Client: The target is the protein component of bacterial ribonuclease P, with this sequence: MKFSESLKKNKDFQIVYRTGNSLANRSLVMYKKENGLGKNRLGISVSKKVGNSVVRHHLTRLVRESYRLQEEHFKCGYDIVIVVRVSAKEITYADMESALIHLGKLHDIYNIS

The starting minibinder is: MTIDELLEILKEYARSQSPELGEYIEDEFVGDIDVVGKEFVTLEKLLAMFLQDVRIFEEIQAQ

Where do they meet?

Consultant: The target offers a strand surface, including Leu23, Ala24, Tyr31, Ser47's neighbor Ser45 and Val83, bordered by helical Gln14, Tyr17, Arg18 and Lys49 and by loops carrying Arg26, Ser47 and Arg85 to Ser87. The binder uses its second and third helices and the loop between them. Every structure and binding effect here is computed, not measured. Each candidate is compared with the template, the best design so far.

Client: If we mutate Asp27 to Glu, Asp32 to Trp, Val35 to Pro and Met49 to Ala, should we expect improvement?

Consultant: No, expect a steep decline. No reliable pose emerges. Binder Asp32 had a salt bridge with target Arg85, and Val35 lay against target Ser47 and Val83. Tryptophan removes that charge and proline may disrupt helix 2, but neither effect is isolated.

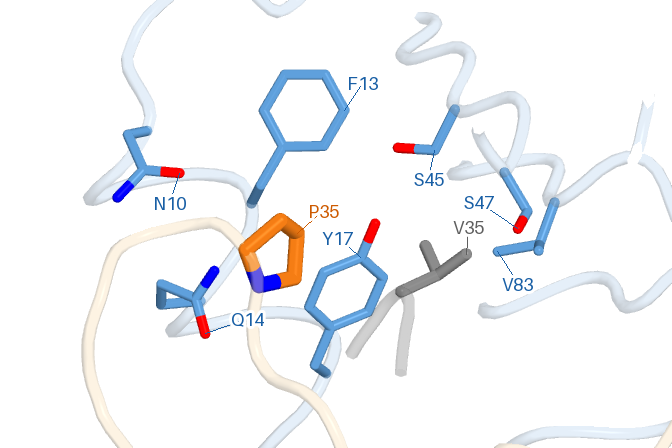
Val35 to Pro, overlaid on the earlier pose near target Ser47 and Val83, with the old side chain gray, the new orange and target residues blue. Throughout, dashed lines are the polar contacts of just the one model drawn; the discussion ignores those that don't recur across predictions.

Client: Estimate whether Val36 to Ile improves, impairs or maintains binding.

Consultant: It likely improves it. Both side chains rest against target Tyr17 and Tyr31, and the extra carbon probably fills the space beside those rings better. Binder Glu28 loses a hydrogen bond to target Ser87, yet this becomes the template.

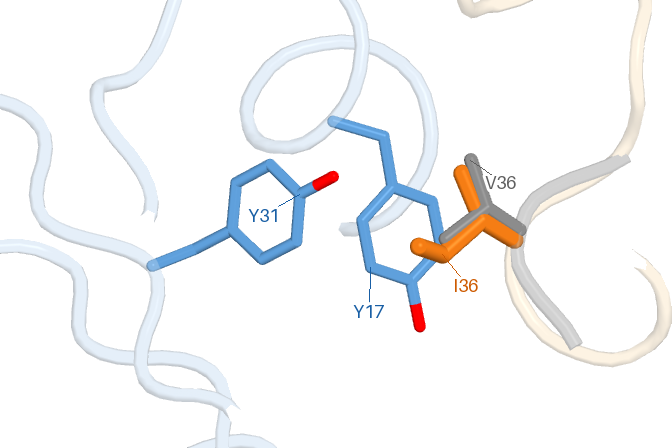
Val36 to Ile, with target Tyr17 and Tyr31.

Client: Does Glu28 to Arg undermine what the template does well?

Consultant: Yes, severely, by prediction. From helix 2, Glu28 forms a salt bridge with target Arg85 and hydrogen bonds to the backbone of target Val86 and Ser87. Arginine only leans on Ser87. It probably suits neither those backbone groups nor the nearby positive charge.

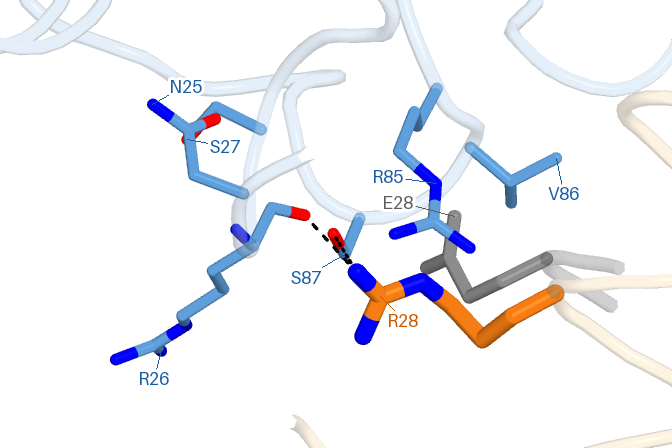
Glu28 to Arg, with target Arg85, Val86 and Ser87.

Client: Should we expect Glu28 to Ala to help?

Consultant: No, expect a large decline, with no dependable pose. A methyl group can replace neither the salt bridge nor the hydrogen bonds, so removing the polar group seems costly even without adding positive charge.

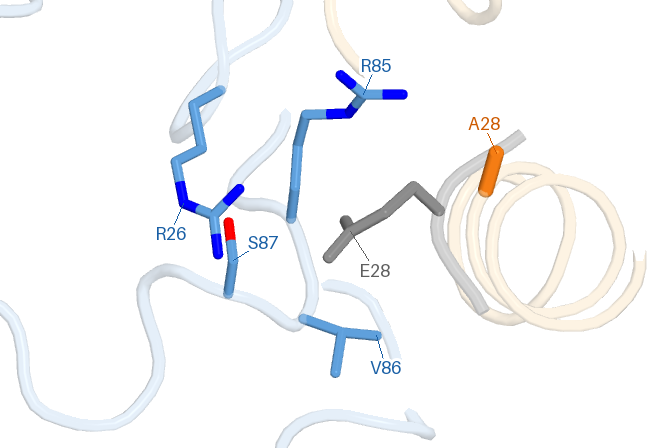
Glu28 to Ala, overlaid on the earlier pose by target Arg85, Val86 and Ser87.

Client: What is your estimate for Glu28 to Asn?

Consultant: It likely maintains binding. The salt bridge goes, but asparagine keeps the hydrogen bonds to the target's Val86 and Ser87 backbone, and binder Tyr24 gains one to target Arg85. I infer that hydrogen bonding matters more here than charge. The template keeps Glu28.

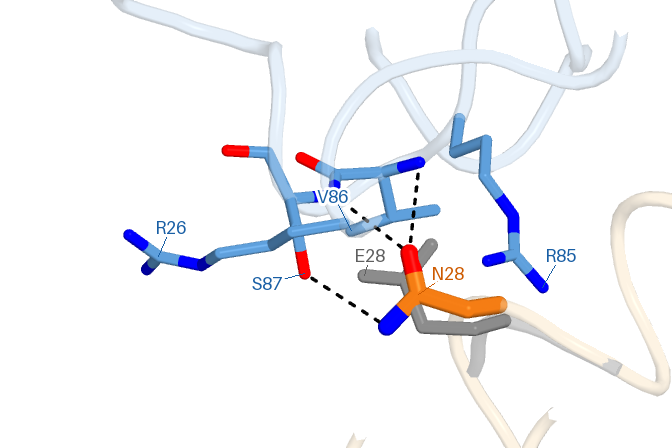
Glu28 to Asn, with target Arg85, Val86 and Ser87.

Client: Do Glu26 to Trp, Glu28 to Val, Ile36 to Tyr and Phe40 to Gln undermine the template?

Consultant: Yes, heavily, in a prediction that yields no trustworthy pose. Valine lacks Glu28's hydrogen-bonding group, and Tyr36 may crowd the target tyrosines, though blame cannot be divided among the mutations.

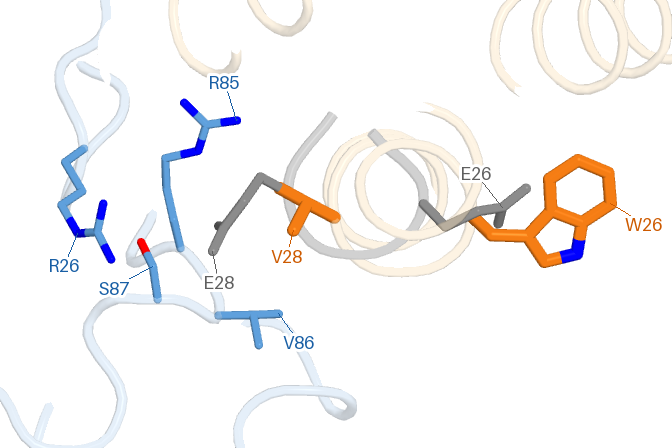
Glu28 to Val and Glu26 to Trp, with target Arg26, Arg85, Val86 and Ser87.

Client: With Glu26 to Lys, Glu28 to Ala, Val35 to Thr and Ile36 to Val, should the binder improve?

Consultant: No, expect a sharp decline. Binder Thr35 and Val36 keep their target partners, but Ala28 merely grazes target Arg85. That mutation is damaging alone, so it could account for the result.

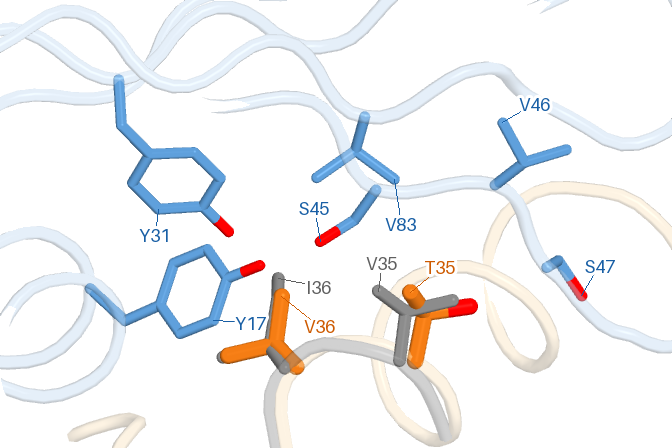
Val35 to Thr and Ile36 to Val, with target Tyr17, Tyr31, Ser47 and Val83.

Client: Estimate the effect of Asp27 to Pro, Asp32 to Trp, Phe40 to Ile and Ile56 to Met.

Consultant: They likely impair binding greatly. The pose shifts: binder Trp32 meets target His57 instead of Arg85, and Met56 leaves target Ala24 and Asn25 for Arg61 and Leu62. These contacts reflect a displaced binder, with no single cause identifiable.

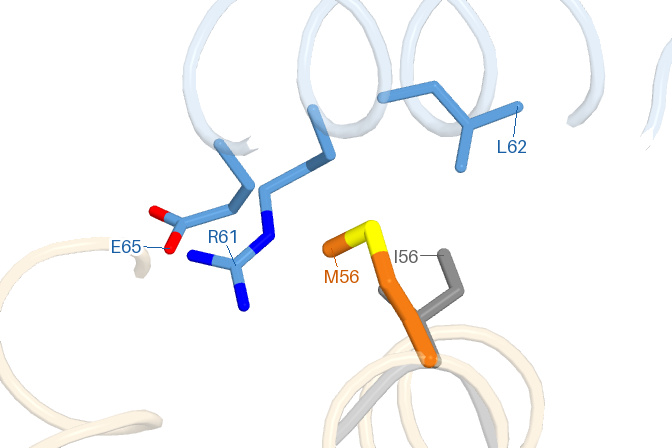
Ile56 to Met, with the old binder overlaid on the new pose by target Arg61, Leu62 and Glu65.

Client: Does Ile60 to Asp undermine the template?

Consultant: Yes, the predicted loss is large. In helix 3, Ile60 lies against target Arg26, and aspartate swaps that packing for a salt bridge. Arginine has a hydrocarbon stem, and covering it may be worth more than pairing with its charge.

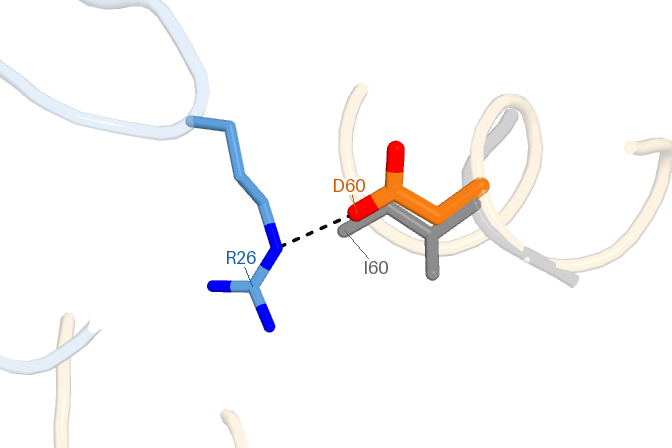
Ile60 to Asp, with target Arg26.

Client: If we introduce Phe40 to Asn, should we expect improvement?

Consultant: Yes, improvement is expected. In the binder's loop, phenylalanine simply rested on target Gln14. Asparagine hydrogen bonds to target Gln14 and Arg18 and nestles against Tyr17 and Arg18, so a small amide seems to suit this polar edge. Binder Glu28 also regains its bond to target Ser87. This is the new template.

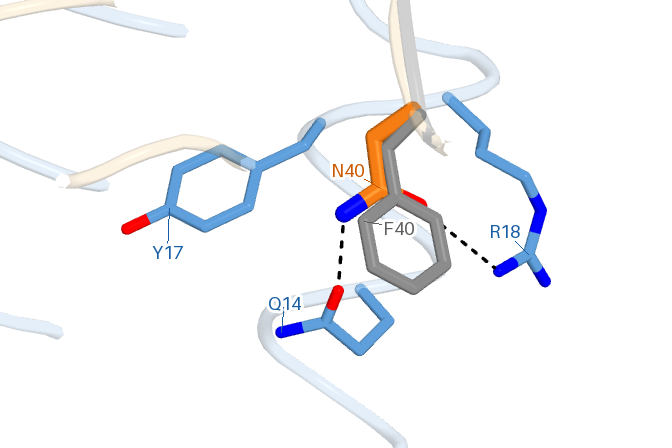
Phe40 to Asn, with target Gln14, Tyr17 and Arg18.

Client: How would you estimate Arg15 to Lys, Tyr24 to Trp, Glu28 to Asn and Gly31 to Asp?

Consultant: They likely improve binding, and all carry forward. Binder Trp24 now lies against target Ser87, whose backbone Asn28 hydrogen bonds. Where glycine hardly reached the target, Asp31 bonds to Ser47 and contacts Lys49 and Val86. Binder Lys15 makes no lasting contact. Asn28 was neutral alone, and the gain cannot be assigned to one mutation.

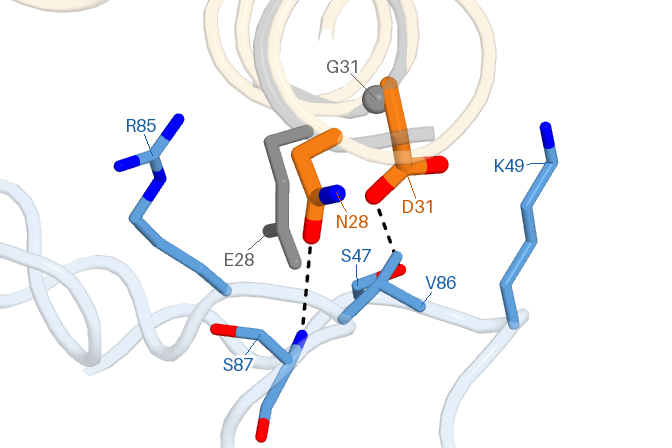
Glu28 to Asn and Gly31 to Asp, with target Ser47, Lys49, Val86 and Ser87.

Client: Do Phe29 to Met, Val35 to Glu, Lys45 to Leu and Met49 to Leu undermine this template?

Consultant: Yes, badly, as modelled. The binder moves. Its Glu35 bonds to target Ser45 but leaves Val83, and Leu45 lacks lysine's hydrogen bonds to the target's Arg18 and Gly20 backbone. Binder Ile36 also loses target Tyr17. The new contacts apparently do not compensate.

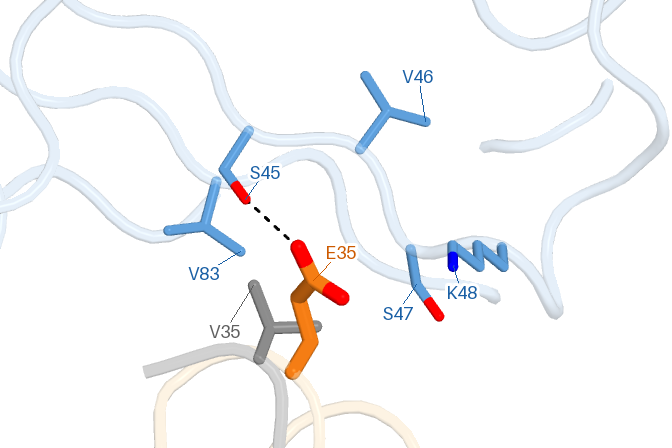
Val35 to Glu, with target Ser45, Ser47 and Val83.

Client: Should Asp31 to Ala improve the binder?

Consultant: No, expect no meaningful change. Alanine drops the hydrogen bond to target Ser47 and only brushes Lys49 and Val86, so aspartate's contacts look dispensable. The template stays.

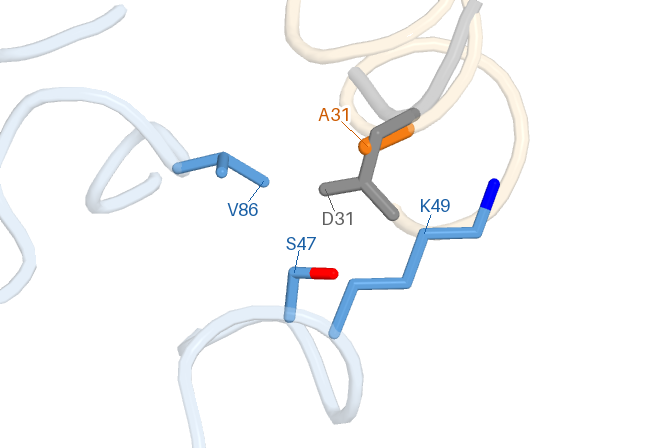
Asp31 to Ala, with target Ser47, Lys49 and Val86.

Client: And your estimate for Asp31 to Gly?

Consultant: It likely maintains binding, so the template stands. Glycine scarcely reaches target Ser47 and Lys49, while binder Asn28 picks up a backbone bond to target Val86. Since this reverses Gly31 to Asp, the earlier gain probably came from its companions, perhaps Trp24.

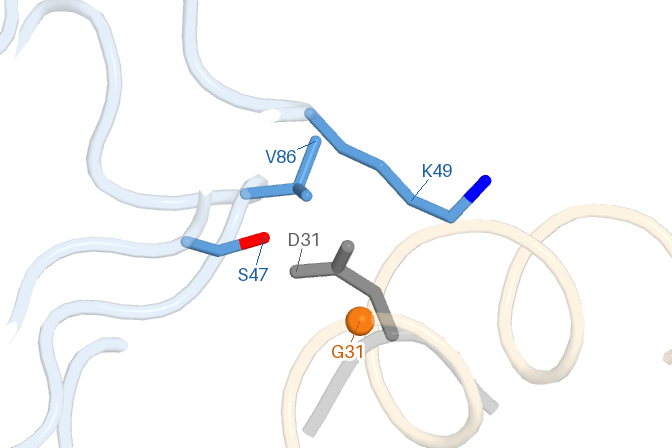
Asp31 to Gly, with target Ser47, Lys49 and Val86.

Client: Does Lys45 to Asp undermine the template?

Consultant: Yes, a major loss is predicted. From helix 3, lysine hydrogen bonds to the backbone of target Arg18 and Gly20, presumably through their carbonyl oxygens. Aspartate is shorter and cannot donate such bonds. It holds no stable contact, and the pose shifts.

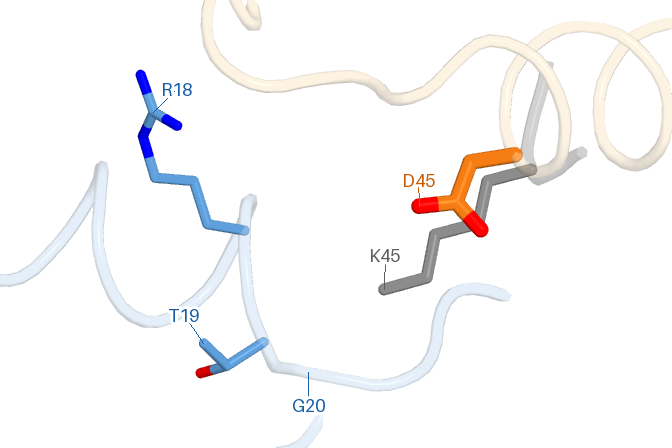
Lys45 to Asp, with target Arg18, Thr19 and Gly20.

Client: With Glu39 to Gln, Gln52 to Glu, Asp53 to Glu and Ile56 to Val, should we expect improvement?

Consultant: No, expect a decline. Binder Glu53 keeps the salt bridge with target Arg85, but Glu52 loses the backbone bond to target Ala24, and the smaller Val56 retains only target Asn25, losing Ala24 and Arg26. Either loss could contribute.

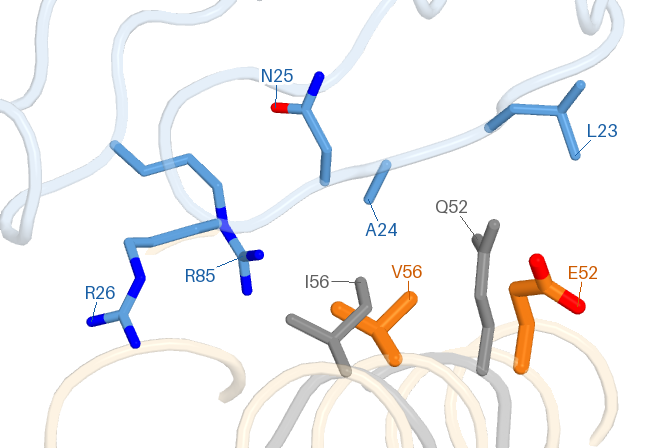
Ile56 to Val and Gln52 to Glu, with target Leu23, Ala24, Asn25 and Arg26.

Client: Estimate the effect of Asp31 to Asn.

Consultant: It likely maintains binding. The amide keeps the bond to target Ser47 and the contacts with Lys49 and Val86, so charge seems unimportant here. The template keeps Asp31.

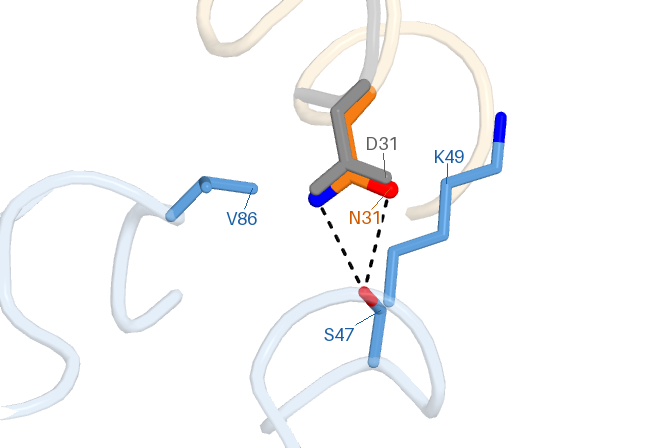
Asp31 to Asn, with target Ser47, Lys49 and Val86.

Client: Do Asn28 to Tyr, Phe29 to Tyr, Asp31 to Thr and Ile36 to Trp undermine the template?

Consultant: Yes, drastically, by prediction, and no credible pose remains. Large rings replace the binder's amide at target Ser87 and its isoleucine at target Tyr17 and Tyr31. Crowding is plausible but unproven.

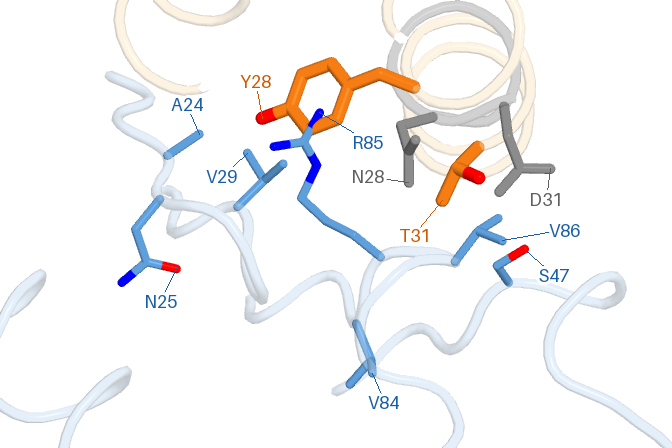
Asn28 to Tyr and Asp31 to Thr, overlaid on the earlier pose near target Ser47, Arg85 and Val86.

Client: Which design comes out best overall?

Consultant: The one carrying Lys15, Trp24, Asn28, Asp31, Ile36 and Asn40. It is predicted to bind far better than the start, with a confidently modelled interface: MTIDELLEILKEYAKSQSPELGEWIEDNFVDDIDVIGKENVTLEKLLAMFLQDVRIFEEIQAQ

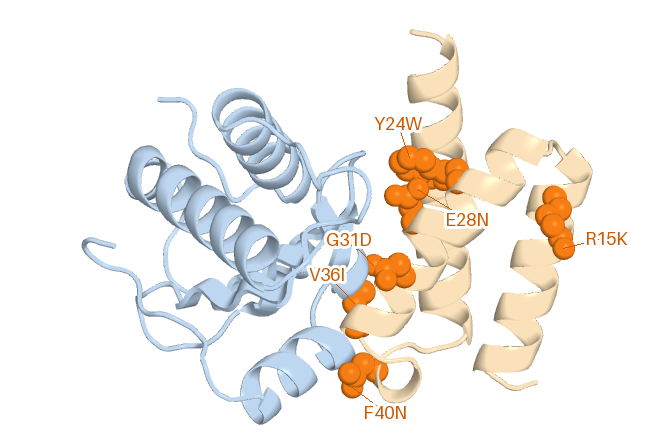
The final complex, with the target pale blue, the binder pale orange and side chains that differ from the start as orange spheres.

Client: So what does this target want from a binder?

Consultant: The predictions favor side chains that hydrogen bond to its backbone: Glu or Asn at binder position 28 for the loop around target Ser87, and Lys45 for target Arg18 and Gly20. They favor Ile36 against the target tyrosines, Ile60 against target Arg26, and a small amide at 40 beside target Gln14 and Arg18. Binder Trp24, Val35, Gln52, Ile56 and the acids at 32 and 53, which pair with target Arg85, seem worth keeping, though none is tested alone. Position 31 tolerates Gly, Ala, Asn or Asp.

They disfavor Arg or Ala at 28 and Asp at 45 or 60, even where that creates a salt bridge. Prolines in helix 2 and bulky rings at 28, 32 or 36 also look risky, though that evidence comes only from combined mutations.